A glycine, its backbone open to hydrogen bonding, lay at the center of the site on this target, a response regulator from Chloroflexota. It belonged to a strand flanked by helices and followed by a positively charged loop. The binder was a nanobody. Every structure and binding outcome described here was computed rather than measured.

Target sequence: MNQRLQILSIEDDPEMSGLIQLIFERLGHRVIGAKRGEFGLEFIKSLQPDILLLDIMLPDINGWEIYRQMKEDEDLADIPVIIVSARSQARDAAAGLKVVGNDQYVEKPFDVQKLVGAVDRVLEAVA

Starting nanobody: QVQLQESGGGLVQAGGSLRLSCAASERISSSDTMGWFRQGPGKEREFAAAIIWSDGFTYYADSVKGRFTISRDNDKNTVYLQMNSLKPDDTAVYYCAAIRSSYGYLSPADDDYGYWGQGTQVTVSS

The two are predicted to dock like this:
Amino acid sequence: MNQRLQILSIEDDPEMSGLIQLIFERLGHRVIGAKRGEFGLEFIKSLQPDILLLDIMLPDINGWEIYRQMKEDEDLADIPVIIVSARSQARDAAAGLKVVGNDQYVEKPFDVQKLVGAVDRVLEAVA
Amino acid sequence: QVQLQESGGGLVQAGGSLRLSCAASERISSSDTMGWFRQGPGKEREFAAAIIWSDGFTYYADSVKGRFTISRDNDKNTVYLQMNSLKPDDTAVYYCAAIRSSYGYLSPADDDYGYWGQGTQVTVSS
Repeated sequence: MNQRLQILSIEDDPEMSGLIQLIFERLGHRVIGAKRGEFGLEFIKSLQPDILLLDIMLPDINGWEIYRQMKEDEDLADIPVIIVSARSQARDAAAGLKVVGNDQYVEKPFDVQKLVGAVDRVLEAVA
Repeated sequence: QVQLQESGGGLVQAGGSLRLSCAASERISSSDTMGWFRQGPGKEREFAAAIIWSDGFTYYADSVKGRFTISRDNDKNTVYLQMNSLKPDDTAVYYCAAIRSSYGYLSPADDDYGYWGQGTQVTVSS
């Protein structure tokens, strides 16, 4: 991967935010962090990230609501999203909460290879 | 510890312009975020604008968007707030603030900023 990407990470845990930044900046990418979901959609609109990493278990707002609203907005819907969550993907899907298109769901805890692999998958679909 | 010093405040008529400066006592690193907040009479402190130092990404409160411009001069370790089309409601003490972090971190919430200037008064007369 030779292109420097702009990655927005909406994550309230500073240790997780630091880990995400370490992983992707070592790969040559730029990570911009945000820890409050209440500003998430406006940040997505303003930054227009190449990839969004979205923790759905934010303390202030339901991250699935952020995801739904961005996918309903034609200017934002094509932004690749990786959901990062301590909840089970299977349990969310049973409740009708699932990613669309080529977006990815990564369960916490994850190893580095799982997260980088999810990013590679969304980039291959876009490329 | 980084120290922040605002300057450029003053009295200006409605519709006028004013430029604020905030000098930092230490080099602002690529992962730092600089912001401007303001507190009007009898009001709570509110976010106005922020800039992420490395890539110059800017973010504005709706109340100032289109009228205010945040910018930086890396060589002078200084962040600016250009304020145009000023209104009486813009009357406030304006504070420069910083997030010093190992990663680029954007926030309009004042609790996220660990370093603050002493403030500069802007008064907009009608």

Residues are numbered sequentially along each chain, not by an antibody scheme. In the starting model, the nanobody's CDR3 loop formed backbone hydrogen bonds with that glycine, target Gly33, and reached target Lys35, Arg36, Phe39 and Phe43. Its CDR2 loop met target Arg30 and Ile32 on the strand and Glu42 to Leu47 on a helix. Each mutant was made from the best design so far, called the baseline, and compared with it.

## Mutant 1: positions 108 and 112

Following Pro108 to Gln and Asp112 to Ser in CDR3, the nanobody was predicted to bind less tightly. No reliable pose emerged. The proline had rested on target Phe39 and Phe43, and the aspartate had formed salt bridges with target Lys35 and Arg36. A polar amide may have suited the aromatic rings poorly, and serine offered no charge. The starting design remained the baseline.

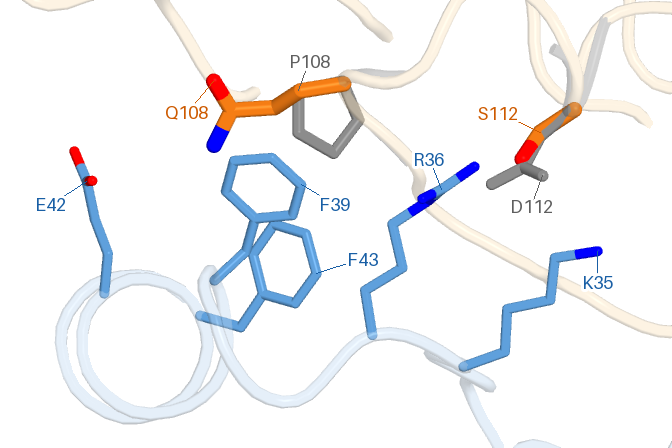
Pro108 to Gln and Asp112 to Ser, overlaid on the earlier pose near target Lys35, Arg36, Phe39 and Phe43, with old side chains gray, new ones orange and target residues blue. Dashes in these pictures mark polar contacts in a single prediction; the description keeps to bonds found in a majority of the models.

## Mutant 2: positions 52, 57 and 106

When Ile52 to Trp and Phe57 to Pro in CDR2 were introduced with Leu106 to Phe in CDR3, the computed verdict was impairment. The original side chains had packed against target Ile32, Leu47 and Phe43, respectively. The mutant could not be placed with confidence and was dropped. Larger rings may have crowded the interface, or proline may have distorted CDR2.

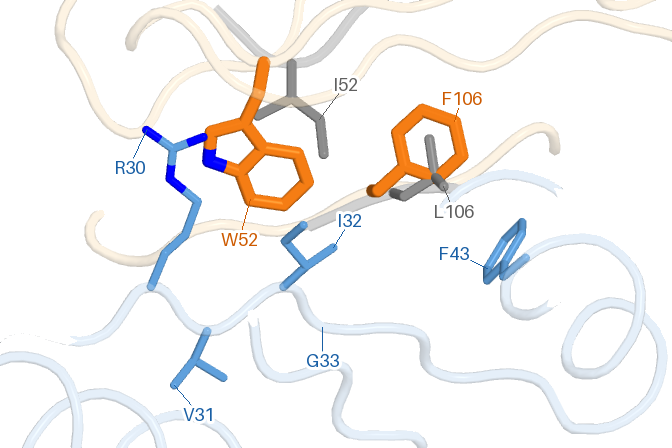
Leu106 to Phe and Ile52 to Trp, with target Ile32, Gly33 and Phe43.

## Mutant 3: positions 55, 59 and 106

For Asp55 to Ser and Tyr59 to Arg in CDR2, with Leu106 to Ile, the prediction was greatly reduced binding. Asp55 had paired with target Arg30, while Tyr59 had hydrogen-bonded to target Glu42 and lain against Phe43 and Ser46. Losing the charge or the ring, or branching position 106 near its backbone bond to target Gly33, could each have hurt. With no dependable pose, the cause stayed open, and the baseline stood.

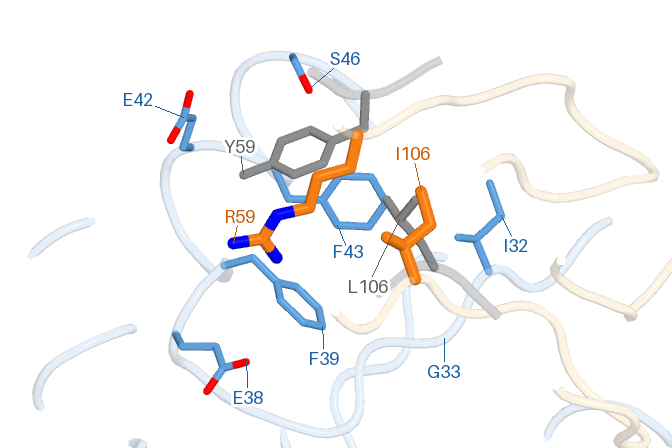
Tyr59 to Arg and Leu106 to Ile, with target Gly33, Glu42, Phe43 and Ser46.

## Mutant 4: positions 31, 105 and 109

With Ser31 to Phe in CDR1 and Tyr105 to Asn and Ala109 to Phe in CDR3, predicted affinity worsened. Ser31 had made no consistent contact, Tyr105 had covered target Gly33 through Lys35, and Ala109 had touched target Arg36. Asparagine perhaps covered too little of the strand, although the pose was too uncertain to tell. None of the changes was kept.

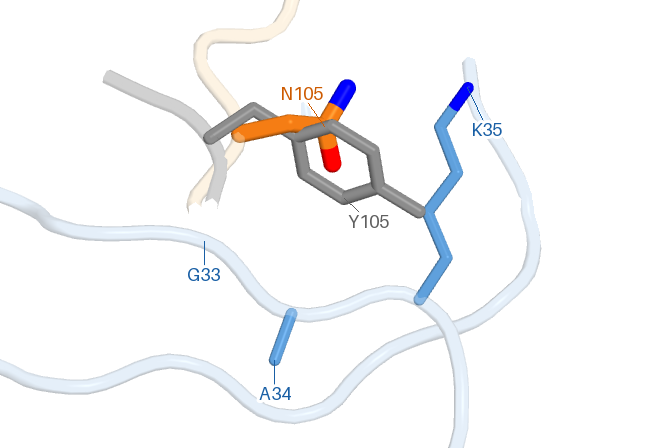
Tyr105 to Asn, with target Gly33, Ala34 and Lys35.

## Mutant 5: positions 102 and 103

The CDR3 mutant carrying Ser102 to Asn and Tyr103 to Ser was expected to bind about as strongly as the baseline. Ser102 had only grazed target Gln21, whereas asparagine packed on target Pro14. Serine at 103 retained the tyrosine's contact with target Ser17 but not those with Gln21 and Gly33. Gain and loss may have cancelled, or the ring may have contributed little. The baseline was unchanged.

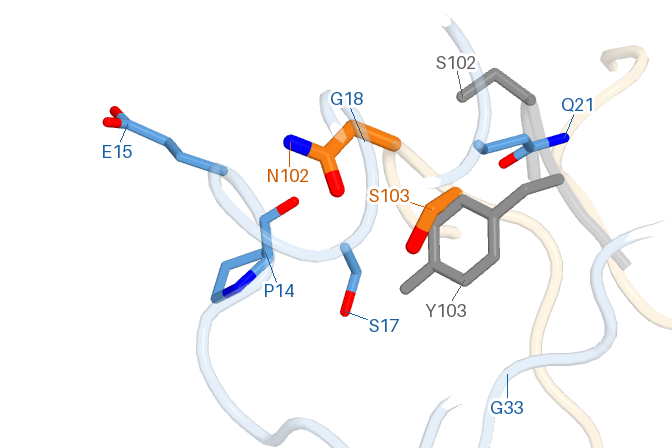
Tyr103 to Ser and Ser102 to Asn, with target Pro14, Ser17, Gln21 and Gly33.

## Mutant 6: positions 54, 104 and 112

Following Ser54 to Arg in CDR2 and Gly104 to Val and Asp112 to Glu in CDR3, the nanobody was predicted to bind far more tightly. Ser54 had hydrogen-bonded to target Arg30. The longer arginine packed along that residue despite their like charges, formed a salt bridge with target Glu25, and hydrogen-bonded to the backbone of target Val31.

Val104 preserved the backbone bond to target Gly33, added one from its backbone to target Gln21, and packed on target Ile32. Glu112 kept the bridge to target Arg36 but only packed against Lys35, while binder Asp111 also paired with Arg36. The added anchors along the strand plausibly explained the gain, though no change was tested alone. This mutant became the baseline.

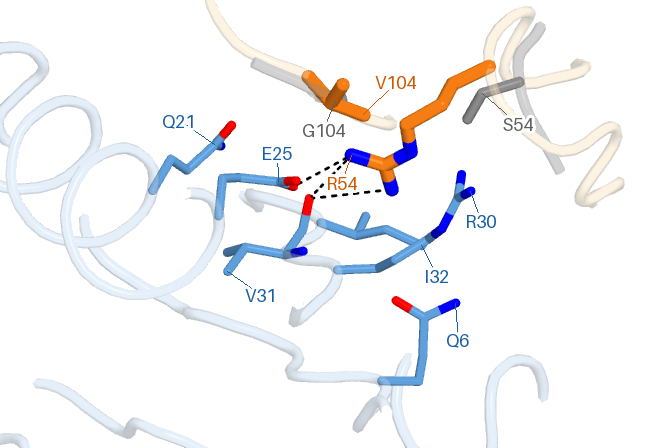
Gly104 to Val and Ser54 to Arg, with target Gln21, Glu25, Arg30, Val31 and Ile32.

## Mutant 7: positions 55, 107 and 109

When Asp55 to Ser was combined with the CDR3 changes Ser107 to Thr and Ala109 to Lys, the computed verdict was severe impairment. Positions 55 and 107 were marginal contacts both before and after. Ala109 now lay against target Phe39, and lysine kept that contact but brought a positive charge up to target Arg36. Repulsion was a plausible cause, and the changes were discarded.

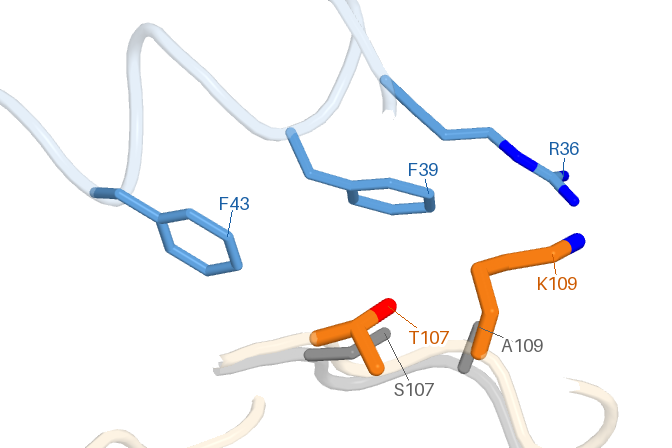
Ala109 to Lys and Ser107 to Thr, with target Arg36, Phe39 and Phe43.

## Mutant 8: positions 54, 106 and 108

For Arg54 to Ser, Leu106 to Tyr and Pro108 to Leu, the prediction was sharply reduced binding. No trustworthy pose was found. Serine could not replace the arginine's salt bridge to target Glu25, and tyrosine may have fitted badly where leucine had met target Phe43. These changes obscured any effect of Leu108 on the target's phenylalanines. The baseline stood.

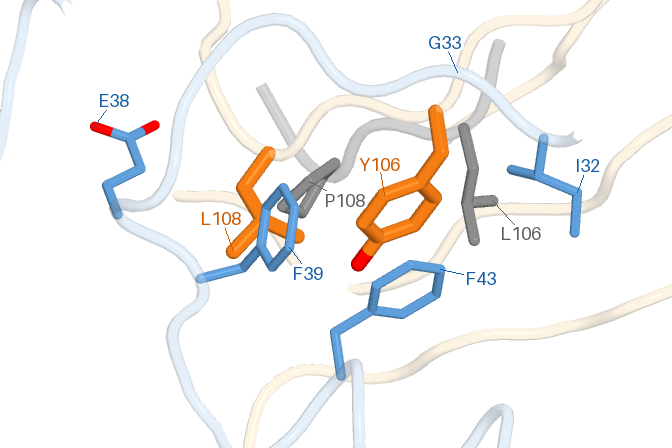
Leu106 to Tyr and Pro108 to Leu, with target Gly33, Phe39 and Phe43.

## Mutant 9: positions 108, 111 and 112

With Pro108 to Asp, Asp111 to Gly and Glu112 to Pro, all in CDR3, predicted affinity fell steeply. The mutant removed the acidic partners of target Arg36 and put a charge at the position that had faced target Phe39 and Phe43. Either could have been costly, but the model gave no firm pose. It was set aside.

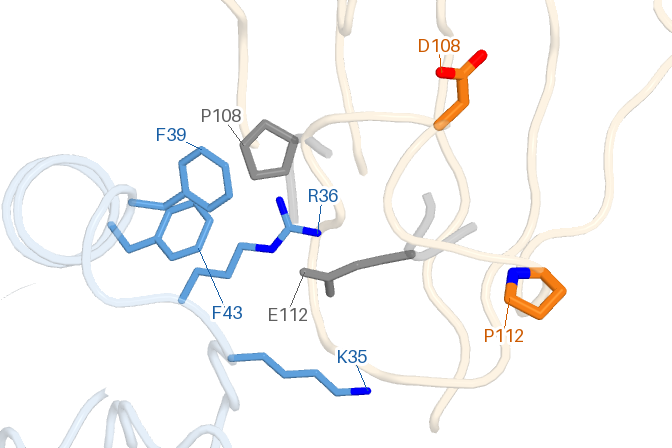
Glu112 to Pro and Pro108 to Asp, overlaid on the earlier pose near target Lys35, Arg36, Phe39 and Phe43.

## Mutant 10: positions 52 and 108

The mutant carrying Ile52 to Leu and Pro108 to Ile was expected to bind more strongly. Both residues kept their partners: target Ile32 for position 52, and target Phe39 and Phe43 for 108. Nearby, binder Tyr103 gained packing on target Pro14 and Ser17, and binder Tyr105 traded packing on Ser17 for a hydrogen bond to target Lys35. The gain may have reflected a better fit of nonpolar surfaces. This became the baseline.

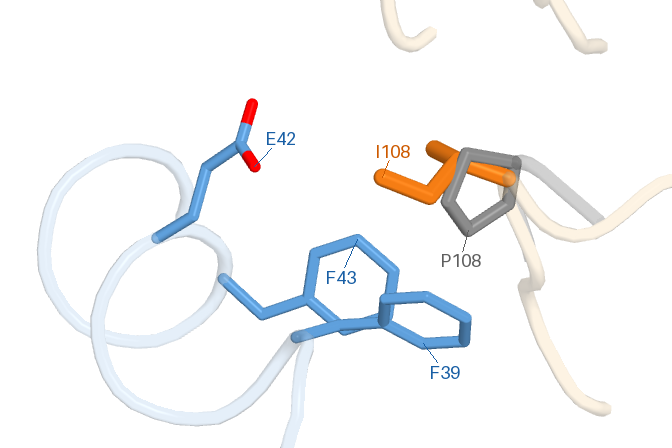
Pro108 to Ile, with target Phe39, Glu42 and Phe43.

## Mutant 11: positions 104, 109 and 111

Following Val104 to Leu, Ala109 to Trp and Asp111 to Tyr, the nanobody was predicted to bind far less tightly. Its placement was uncertain. Every change added bulk, at the backbone bonds to target Gln21 and Gly33, beside target Phe39, or in place of a salt bridge to target Arg36. Crowding and lost charge were both possible causes, and the baseline was retained.

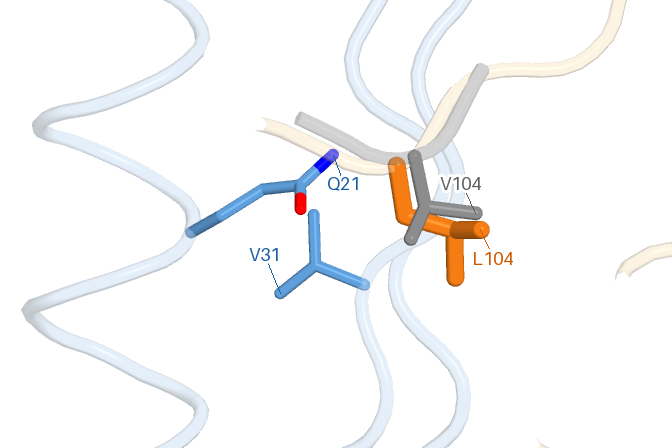
Val104 to Leu, with target Gln21 and Val31.

## Mutant 12: positions 57, 103 and 106

When Phe57 to Ile, Tyr103 to Trp and Leu106 to Met were introduced, the computed verdict was improvement. Ile57 stayed on target Leu47 and exchanged Ile32 for Phe43. Trp103 shifted along a target helix, leaving Pro14 and Ser17, keeping Gly18 and Gln21, and reaching Leu22. The flexible Met106 preserved the backbone bond to target Gly33 and touched Phe39 as well as Phe43.

Binder Tyr59 also gained packing on target Phe39 and Glu42, although binder Ile108 left Phe43. Better nonpolar coverage of the helices probably helped, and all three changes entered the baseline together.

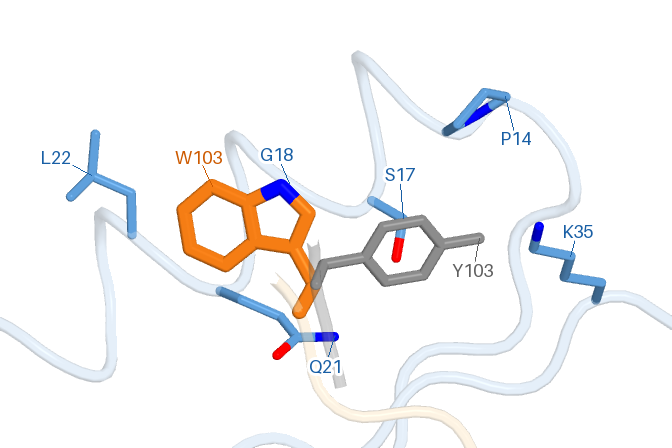
Tyr103 to Trp, with target Pro14, Ser17, Gly18, Gln21 and Leu22.

## Mutant 13: positions 54, 59 and 104

For Arg54 to Lys, Tyr59 to Leu and Val104 to Ile, the prediction was much weaker binding. Lysine remained near the like charge of target Arg30 without the arginine's bonds to Glu25 and Val31, suggesting that positive charge alone was insufficient. Leu59 held target Phe43 and Ser46 but lost Phe39 and Glu42. Ile104 kept its backbone bonds and touched target Arg30, while binder Ile57 slipped off the helix. The mutant was rejected.

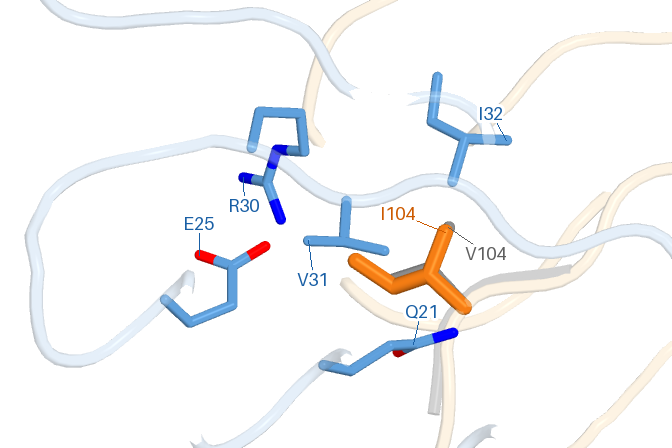
Val104 to Ile, with target Gln21, Arg30, Val31 and Ile32.

## Mutant 14: positions 105 and 112

With Tyr105 to Asp and Glu112 to Asp, predicted affinity worsened greatly. Tyr105 had hydrogen-bonded to target Ser17 and packed on Ser17, Gly33 and Lys35. Aspartate instead touched target Ile32 and bonded to the Gly33 backbone, and binder Trp103 lost target Leu22. Asp112 bridged to target Lys35 as well as Arg36, so the missing tyrosine seemed the likelier cause. The baseline stood.

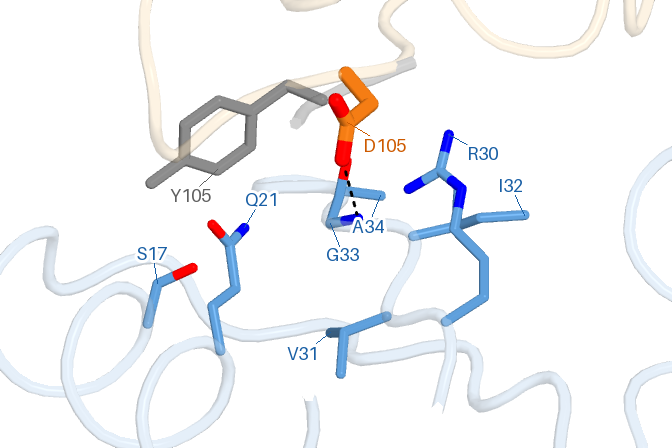
Tyr105 to Asp, with target Ser17, Ile32, Gly33 and Ala34.

## Mutant 15: positions 52 and 105

The mutant carrying Leu52 to Phe and Tyr105 to Phe was expected to bind far more weakly. Phe105 packed as tyrosine had but lacked the hydrogen bond to target Ser17. Phe52 still met target Ile32, yet binder Ile57 lost target Phe43 and Leu47, and binder Tyr59 lost Phe39. The larger residue may have displaced CDR2, which added packing by CDR3 apparently did not offset. Neither change was kept.

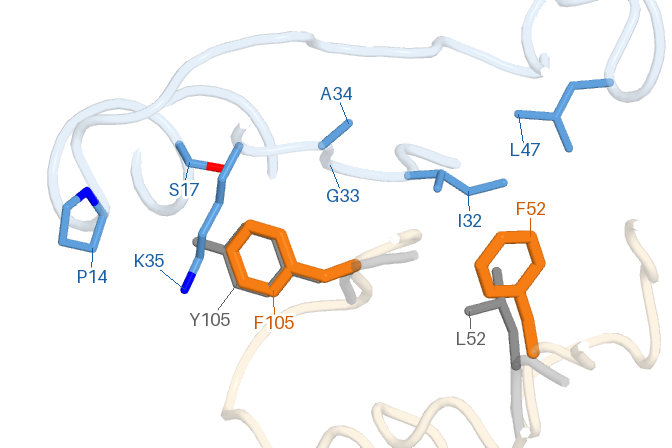
Tyr105 to Phe and Leu52 to Phe, with target Ser17, Ile32, Gly33, Lys35 and Leu47.

## Mutant 16: positions 59 and 104

Following Tyr59 to His and Val104 to His, the nanobody was predicted to bind less tightly. His59 kept most of the tyrosine's packing and added hydrogen bonds to target Glu42 and Ser46, and His104 preserved its backbone bonds. Binder Arg54 lost its bond to target Val31, but otherwise the contacts did little to explain the decline. The baseline was retained.

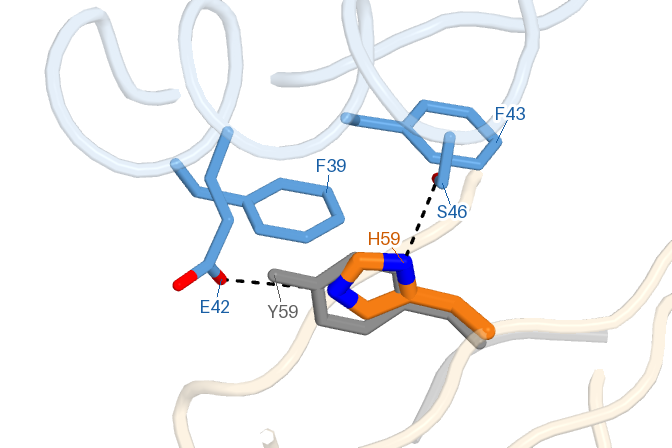
Tyr59 to His, with target Phe39, Glu42, Phe43 and Ser46.

## What the predictions favored

The best design was mutant 12, which also carried the changes of mutants 6 and 10. It had a confidently modelled interface and was predicted to bind far better than the starting nanobody.

Final nanobody: QVQLQESGGGLVQAGGSLRLSCAASERISSSDTMGWFRQGPGKEREFAAAILWRDGITYYADSVKGRFTISRDNDKNTVYLQMNSLKPDDTAVYYCAAIRSSWVYMSIADDEYGYWGQGTQVTVSS

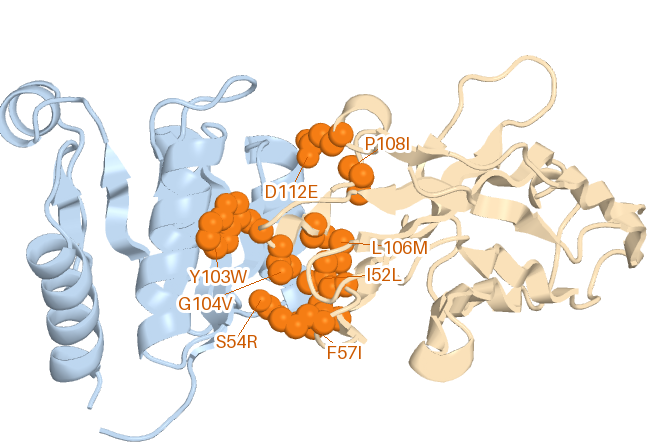
The final complex, with the target pale blue, the binder pale orange and side chains that differ from the start as orange spheres.

Because changes always came in groups, the preferences at single positions remained inferences. The predictions favored backbone hydrogen bonds from binder positions 104 and 106 to target Gly33, with a compact valine at 104 and a flexible methionine at 106. Aliphatic residues suited the nonpolar surface: Leu52 on target Ile32, Ile57 on target Phe43 and Leu47, and Ile108 on target Phe39. Aromatic residues served at binder Tyr59, Trp103 and Tyr105, the last also hydrogen-bonding to target Ser17. At the charged edges, the models favored binder Arg54 reaching target Glu25 and Val31, and acidic residues at binder 111 and 112 facing target Arg36.

The changes to avoid, judging from mutants with weaker predicted binding, were aromatic rings at binder 52 or 106, residues larger than valine at 104, polar residues at 108, bulk or positive charge at 109, and replacement of Arg54, Tyr59, Tyr105 or the acidic residues facing target Arg36 with other kinds of side chain.